The target is a MaoC/PaaZ C-terminal domain-containing protein from Bradyrhizobium.

Target sequence: MFHKTYSPITRHRLALYCAGSGHQNPVHVDSDFAKAAGYDDVFVHGMLVMAYLGRALTDVLRPNALRTYGVRFVARTQVHATITCEGLVEEANADGIRLKLLAKDEFGDVKLIGSATISSDGLLGDRRSR

Starting minibinder sequence: EIVEIEVDLSSGDRVRLRFVFEDGEATLTLTFPPDVDASRTFRDDAMARIHRALSRAVSPEARALI

The predicted pose of the binder on its target:
């Protein structure tokens, strides 16, 4: 029901997210630190990828439609990754809609597996409430 | 390291967040003014505020993994 690809996640974007979050983990911004810790390079915050998936999801929803949103972090996201966010309807009835969500990189490697529940009239383009 | 995050917005003016770590979990509840659409809190800027709140609730070692 949605499929959105974002621009590569730059080192500048990681620095902005660190500043905005107030969480100053050097592994995301200092490549020397990341390498000393055993990683190839800095990598993206899991919650930043969750933010991208959340944006793609909420862009197709009416206000206040989202009831629950959850993700499992299944792999680290490399700097400069091109993230594609996808959502599919798993179940829909009069009580609500349940979605399966994925975030994956340009190689098809899954980074997040997610789920959401929304109100039954919560999708944009629903004819019920206009 | 955080393994899973679940967010419950069913209460309308509250966002309940459950963070699952390899060795435990933590819960945060955020209350929004009535005129704020809580579902939009999962965009880039708002997620940073949630991440900041989480960082205050977890150990410094766990923060390094987020």
């Amino acid at each position: 029901m949605f499929h959105k690809t974002y621009s590569p996640i730059t080192r500048h974007r990681l620095a902005l997210y660190c500043a905005g979050s107030g969480h100053q983990n050097p592994v995301h911004v200092d490549s020397d630190f990341a390498k000393a810790a055993g990683y190839d390079d800095v990598f993206v915050h899991g919650m930043l990828v969750m933010a991208y998936l959340g944006r793609a999801l909420t862009d197709v929803l009416r206000p206040n439609a989202l009831r629950t949103y959850g993700v499992r972090f299944v792999a680290r996201t490399q700097v400069h990754a091109t993230i594609t966010c996808e959502g599919l309807v798993e179940e829909a009835n009069a009580d609500g809609i349940r979605l399966k969500l994925l975030a994956k990189d340009e190689f098809g490697d899954v980074k997040l597996i997610g789920s959401a529940t929304i109100s039954s009239d919560g999708l944009l383009g629903d004819r019920r409430s206009r | 390291e955080i393994v899973e995050i679940e967010v419950d917005l069913s209460s309308g003016d509250r966002v309940r967040l459950r963070f699952v770590f390899e060795d435990g979990e933590a819960t945060l509840t955020l209350t929004f003014p009535p005129d704020v659409d809580a579902s939009r809190t999962f965009r880039d800027d708002a997620m940073a505020r949630i991440h900041r709140a989480l960082s205050r609730a977890v150990s410094p070692e766990a923060r390094a993994l987020i």

All structures and binding outcomes here are computed predictions, and none comes from an experiment.

The first candidate swaps the binder's Glu4 to Leu in the first strand and Met47 to Ile in the second helix. The starting design has no reliably modelled pose, so neither old residue has known contacts. On this prediction, the swaps would make binding weaker. The candidate's pose is also uncertain, leaving the loss unexplained, and the starting design remains the running best.

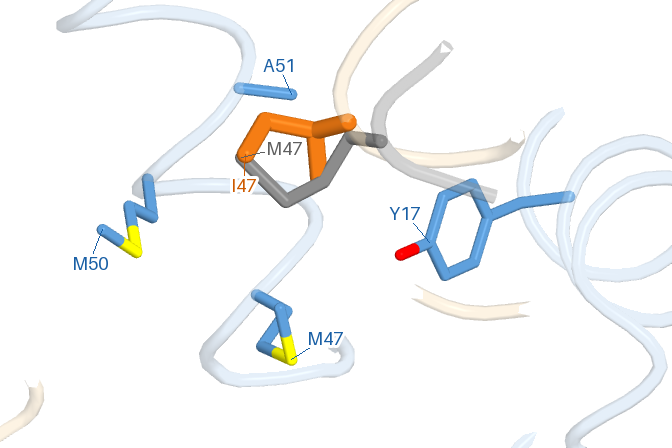
Binder Met47 to Ile with target Tyr17, Met47, Met50 and Ala51; close-ups show the old side chain in gray, the new in orange and target residues in blue. Throughout, dashed lines are the polar contacts of just the one model drawn; the text counts only contacts that most of the models share.

Next come Ser39 to Ala in the binder's first helix and Ile66 to Phe at its tail, both without established contacts. Relative to the running best, the candidate is predicted to be a roughly equivalent binder. The added hydrophobic surface brings no settled pose, and both swaps are dropped.

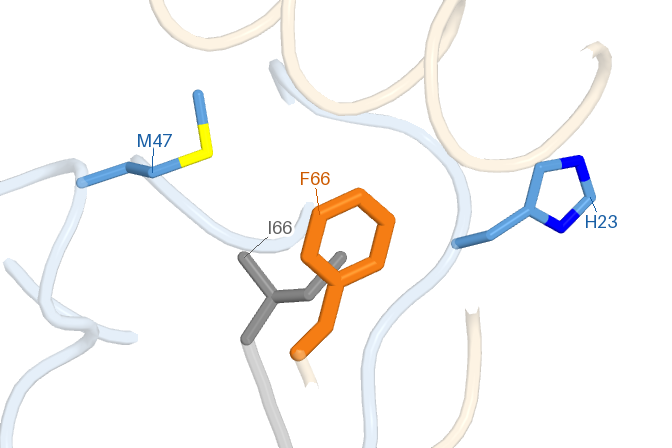
Binder Ile66 to Phe, with target His23 and Met47.

Binder Ile5 to Val shortens a side chain on the first strand, while Ala48 to Asp adds a charge to the second helix. Neither old residue has a known partner. The pair is predicted to roughly preserve affinity. Docking stays uncertain, and neither swap is kept.

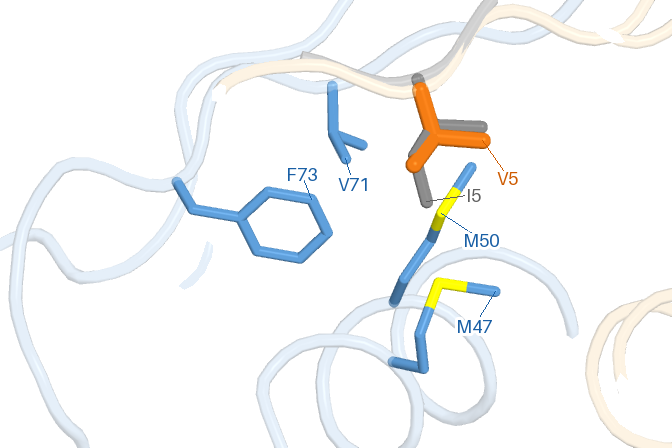
Binder Ile5 to Val, with target Met47, Met50, Val71 and Phe73.

Met47 to Lys and His51 to Val both alter the binder's second helix, whose contacts are still undefined. As a variant of the running best, this candidate is computed to be a weaker binder and is set aside. Without a trustworthy pose, no lost interaction can be blamed.

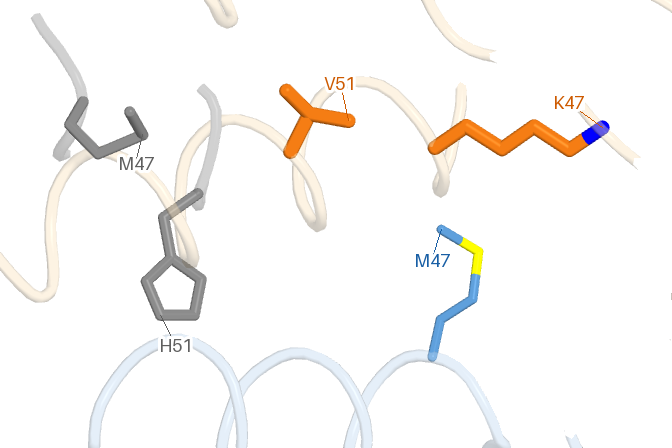
Binder His51 to Val and Met47 to Lys, with target Met47 and the old binder overlaid on the new pose.

Binder Val7 to Ile, in the first strand, comes with Ser39 to Arg, again at positions with no assigned contacts. On this prediction, binding would be about the same. Ile7 does rest against target Met50 and Tyr69 and forms a backbone hydrogen bond with Tyr69, while Arg39 grazes target Asn64 and Leu66. Visible contacts need not mean a predicted gain, and the starting design stays.

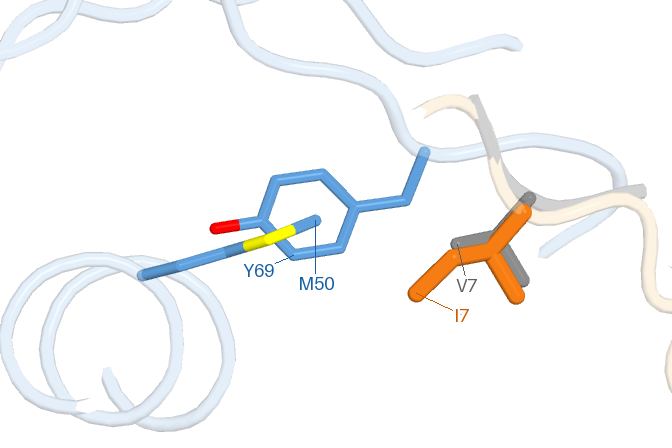
Binder Val7 to Ile, with target Met50 and Tyr69.

Leu65 to Val trims a residue in the binder's third helix that has no known target contact. The result is modelled as an essentially equivalent binder. Its pose remains unresolved, and the swap is not retained.

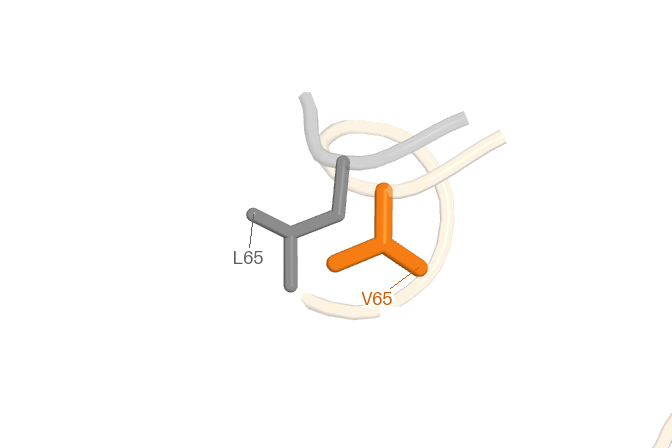
Binder Leu65 to Val, with no target residue near enough to draw.

Ile2 to Leu and Val7 to Ser change the binder's first strand, which has no dependable placement in the running best. The pair is predicted to enhance affinity greatly and becomes the new running best. Leu2 lies against target Met47 and Phe73, while Ser7 hydrogen-bonds to the backbone of target Tyr69, including a backbone-to-backbone bond. The gain plausibly comes from strand pairing anchored by hydrophobic packing, though neither swap can be credited alone.

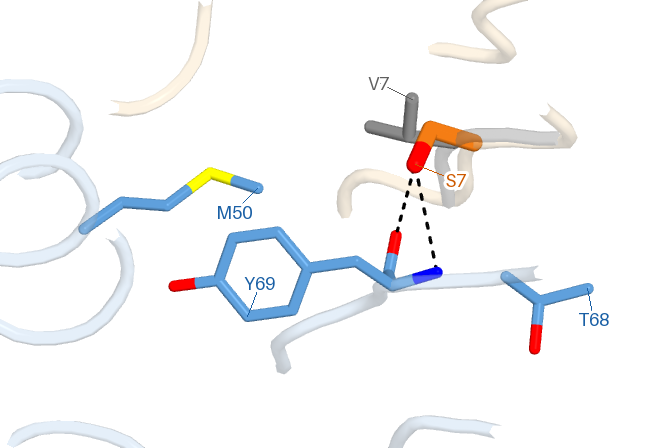
Binder Val7 to Ser, with target Met50, Thr68 and Tyr69.

The next candidate carries Thr27 to Ser in the binder's third strand and Ala46 to Glu in its second helix. Neither old residue touches the target consistently. This variant is predicted to be a stronger binder, and both swaps carry forward. The new residues make no lasting contact either, but binder Asp44 gains hydrogen bonds to target Arg13 and Ala51 and packs against Ala51. Binder Asp45 loses its salt bridge to Arg13, and binder Phe42 leaves target Leu66. The benefit seems indirect, perhaps a reseating of the helix.

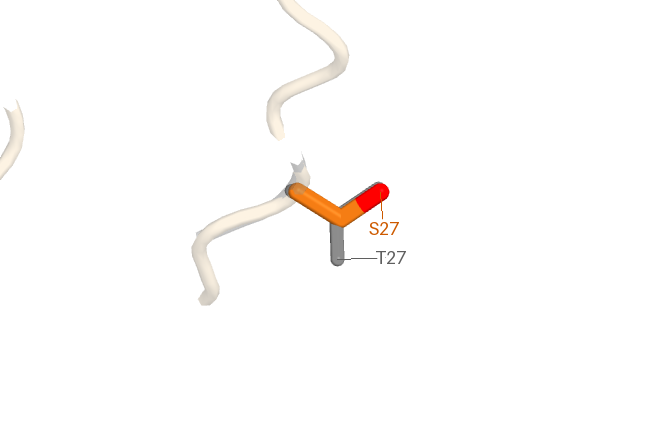
Binder Thr27 to Ser, with no target residue within drawing range.

Leu65 to Gly removes a binder side chain that has no persistent contact with the target. On this prediction, binding would be little different. Binder Met47 loses target Tyr17, and binder Arg52 loses a hydrogen bond to the backbone of target Ala19, suggesting these contacts are dispensable. Leu65 stays.

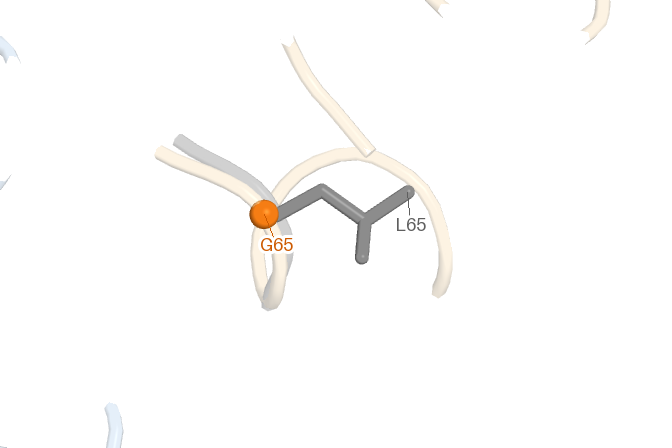
Binder Leu65 to Gly, with no target residue close enough to show.

Val3 to Ile and Ile5 to Trp enlarge residues on the binder's first strand. Val3 pairs its backbone with target Phe73, while Ile5 pairs with target Val71 and nestles against Met47, Met50 and Phe73. Relative to the running best, the candidate is predicted to be a far poorer binder and is discarded. The model no longer finds a reliable pose. Tryptophan may be too bulky for the space isoleucine fills, although Ile3 could contribute.

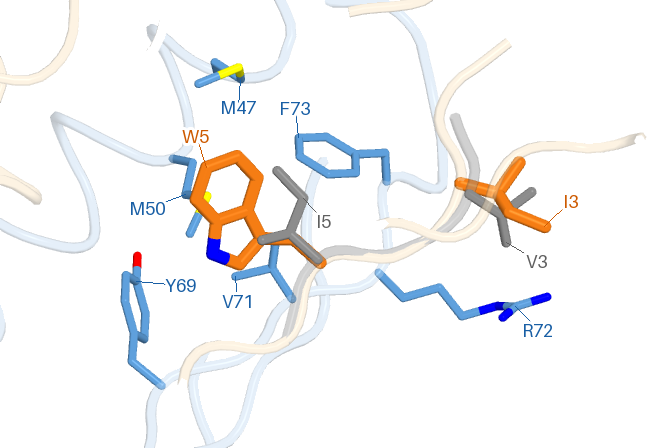
Binder Ile5 to Trp and Val3 to Ile, with target Met47, Met50, Tyr69, Val71, Arg72 and Phe73.

Ser7 to Val restores the binder's original residue, replacing a serine that hydrogen-bonds to the backbone of target Tyr69. The swap is predicted to enhance affinity, giving a new running best. The pose shifts, and Val7 has no stable target contact. Binder Leu2 and Val3 let go of target Phe73, and Ile5 leaves target Met47. The third strand takes over: binder Ala26 pairs with Phe73, Ser27 meets Arg72, and Leu28 packs against Met47. This strand appears to suit the target better, and Ser7 is not required for the accumulated gain.

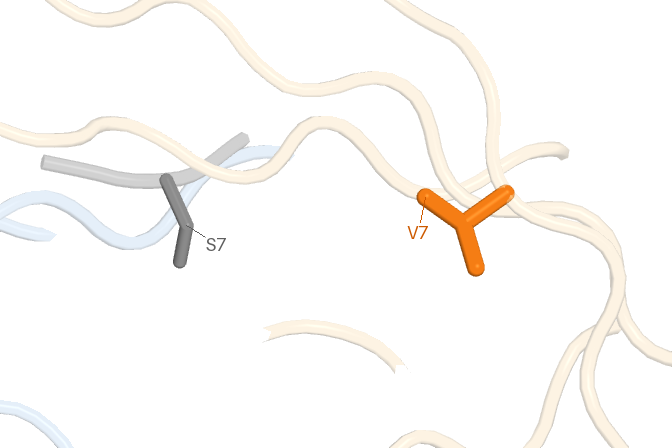
Binder Ser7 to Val, with the old binder overlaid on the new pose and no target residue near enough to draw.

Ala26 to Phe is combined with Arg52 to Gln. Binder Ala26 pairs with the backbone of target Phe73, and Arg52, on the second helix, leans on target Ser21. This variant is computed to be a weaker binder and is dropped. Phe26 keeps the pairing and adds packing on Phe73, while Gln52 keeps Ser21 and hydrogen-bonds to its backbone. Binder Leu54 reaches target Met47, but binder Ile66 loses Phe73. Phe26 may displace the tail, though the contacts give no clear explanation.

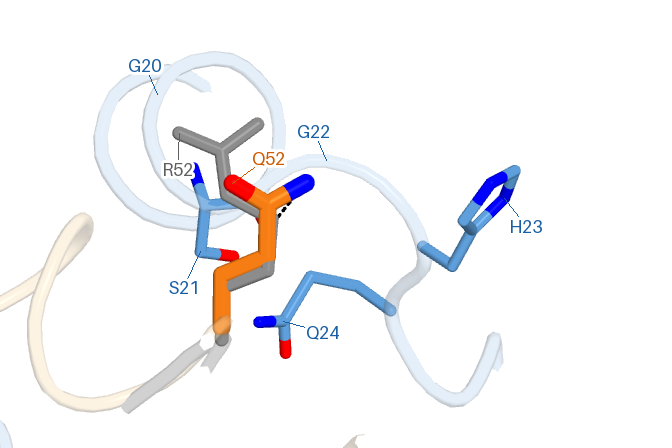
Binder Arg52 to Gln, with target Gly20, Ser21, Gly22, His23 and Gln24.

Ser39 to Lys and Phe42 to Val lie in the binder's first helix. Ser39 only brushes target Thr58, whereas Phe42 spreads over target Ala51, Gly54, Arg55, Thr58, Leu66 and Tyr69, with a backbone hydrogen bond to Arg55. On this prediction, the swaps would make binding weaker, so neither is kept. Lys39 packs against Thr58 and binder Phe32 gains target Thr68 and Tyr69, but Val42 reaches only Gly54, Thr58 and Tyr69, and binder Asp37 loses target Pro63. Valine is probably too small for this broad patch.

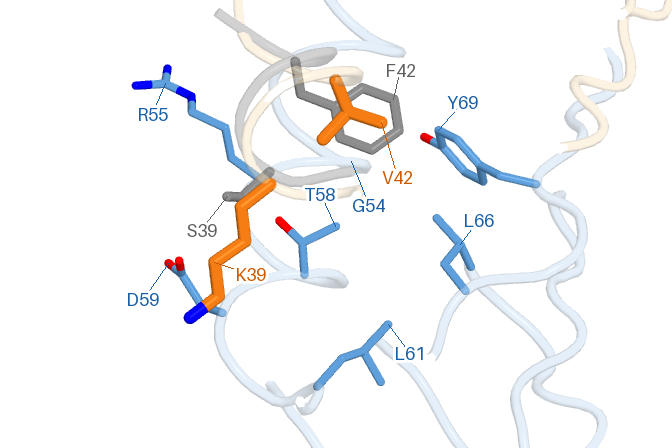
Binder Phe42 to Val and Ser39 to Lys, with target residues including Gly54, Arg55, Thr58, Leu66 and Tyr69.

Thr31 to Gln lengthens a residue on the binder's third strand that skims target Arg67 and Thr68. Relative to the running best, it gives a comparable predicted binder. Gln31 makes the same glancing contacts, suggesting a peripheral position, and Thr31 remains.

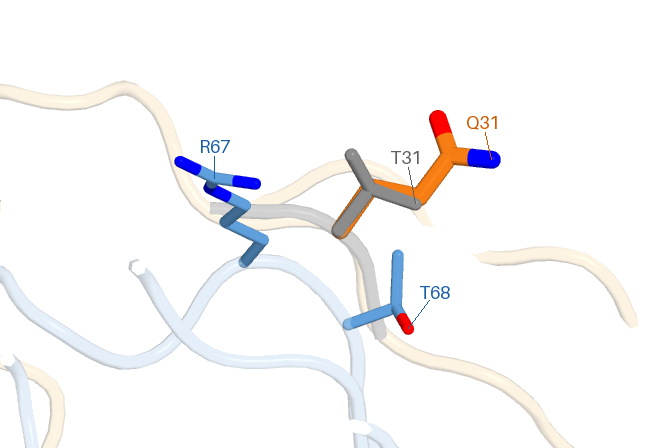
Binder Thr31 to Gln, with target Arg67 and Thr68.

Ala26 to Pro accompanies Asp35 to Gly. Binder Ala26 makes its backbone bond with target Phe73, and Asp35, in a loop, sits at the fringe of target Asn64. The pair is predicted to leave affinity about unchanged and is not adopted. Pro26 keeps the bond, presumably through its carbonyl since proline has no amide hydrogen, and packs against Phe73. Gly35 stays marginal, and binder Glu25 gains target Val74. These extra contacts apparently add little overall.

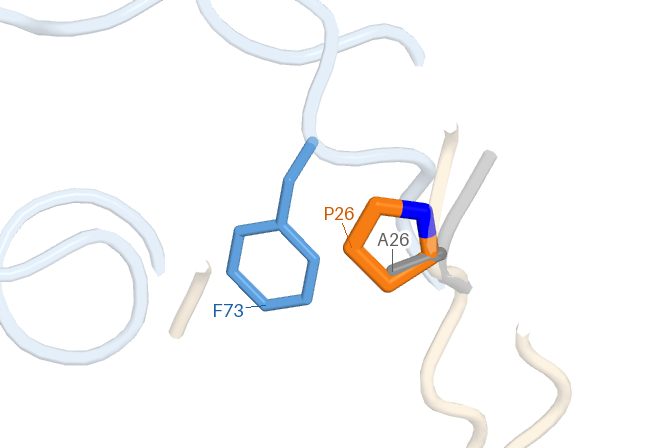
Binder Ala26 to Pro, with target Phe73.

Phe42 to His and Arg52 to Lys replace the binder ring covering the patch around target Gly54 and Tyr69, and the side chain resting on target Ser21. This variant is modelled as a weaker binder, and the running best stands. Lys52 retains Ser21. His42 holds Ala51, Gly54, Arg55 and Tyr69 but gives up Thr58 and Leu66, and binder Asp37 again loses target Pro63. Like the valine result, this suggests a preference for a large nonpolar ring, though neither candidate isolates position 42.

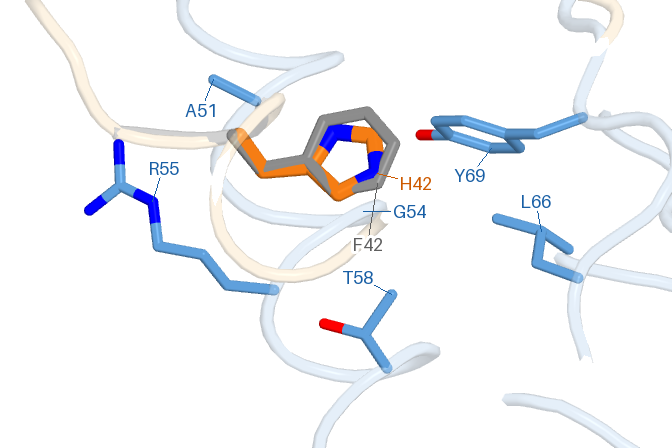
Binder Phe42 to His, with target Ala51, Gly54, Arg55, Thr58, Leu66 and Tyr69.

Leu28 to Lys and Leu30 to Ile alter the binder's third strand. Leu28 sits against target Met47, Met50 and Phe73 and pairs with Val71, while Leu30 touches Met50 and pairs with Tyr69. On this prediction, binding would be weaker, and both leucines stay. The backbone bonds survive, Ile30 keeps Met50, and binder Phe32 gains packing on target Arg67. However, Lys28 and binder Ile66 both lose Phe73. A charge probably fits this hydrophobic cluster poorly.

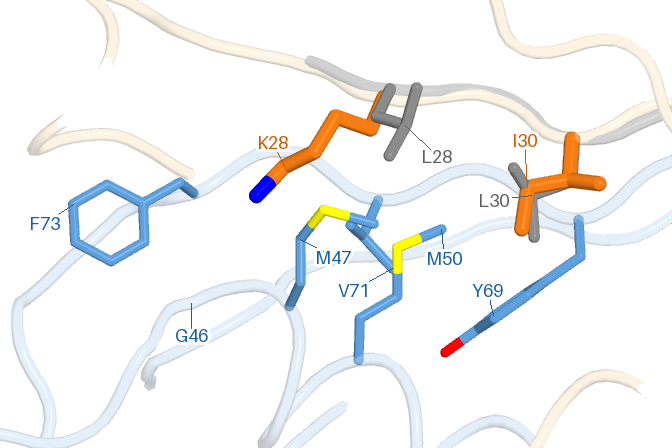
Binder Leu28 to Lys and Leu30 to Ile, with target Gly46, Met47, Met50, Tyr69, Val71 and Phe73.

Leu28 to Tyr changes the same binder residue in that cluster, alongside Ala38 to Arg, where the first helix touches target Leu66. The candidate is predicted to be a much poorer binder and is rejected. Tyr28 trades packing on target Phe73 for Val71. Arg38 adds hydrogen bonds to the backbone of target Pro63 and Leu66, and binder Met47 gains target Tyr17. Yet binder Ile66 loses its backbone bonds to target Gly46 and Met47 and its packing on Met47. Tyrosine may crowd out the tail, though Arg38 could share responsibility.

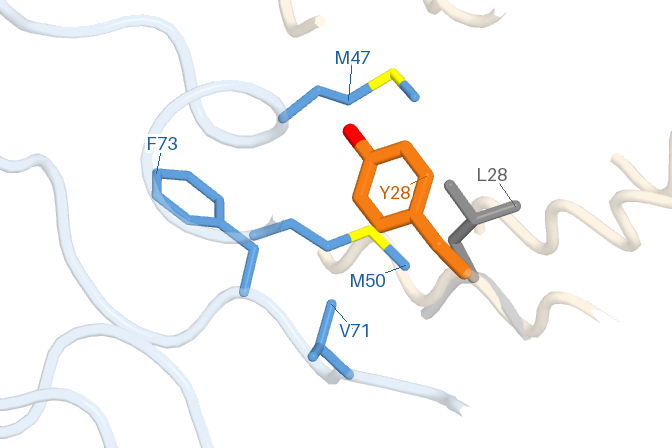
Binder Leu28 to Tyr, with target Met47, Met50, Val71 and Phe73.

The best design overall differs from the start by Ile2 to Leu, Thr27 to Ser and Ala46 to Glu, with Val7 restored. It is predicted to bind far better than the start, through a confidently modelled interface.

Final sequence: ELVEIEVDLSSGDRVRLRFVFEDGEASLTLTFPPDVDASRTFRDDEMARIHRALSRAVSPEARALI

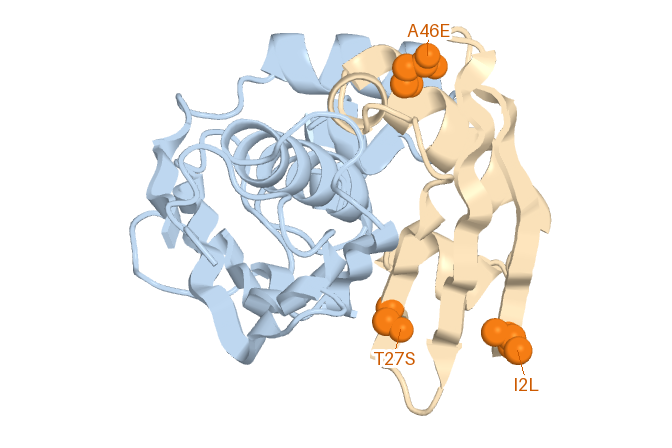
The final complex, with the target in pale blue, the binder in pale orange and side chains that differ from the start as orange spheres.

For this target, the predictions favor a binder strand that pairs through Ala26, Leu28, Leu30 and Phe32 with the backbone of target Phe73, Val71, Tyr69 and Arg67. They favor medium-sized nonpolar side chains at binder positions 28, 30, 47, 50 and 66 around target Met47, Met50 and Phe73, and a large hydrophobic ring at position 42 over the patch around target Gly54, Leu66 and Tyr69. Polar contacts complete the modelled interface: binder Asp44 forms salt bridges with target Arg13 and Arg55, His51 hydrogen-bonds to target Tyr17, and Arg52 rests on target Ser21. Binder positions 31, 35 and 65 appear tolerant.

With the caution that these swaps were made in pairs, the predictions argue against charge or a bulky ring at position 28, a smaller or more polar residue at 42, and replacing Arg52. They also favor leaving room for the binder's Ile66, which loses contacts in several of the candidates predicted to bind more weakly.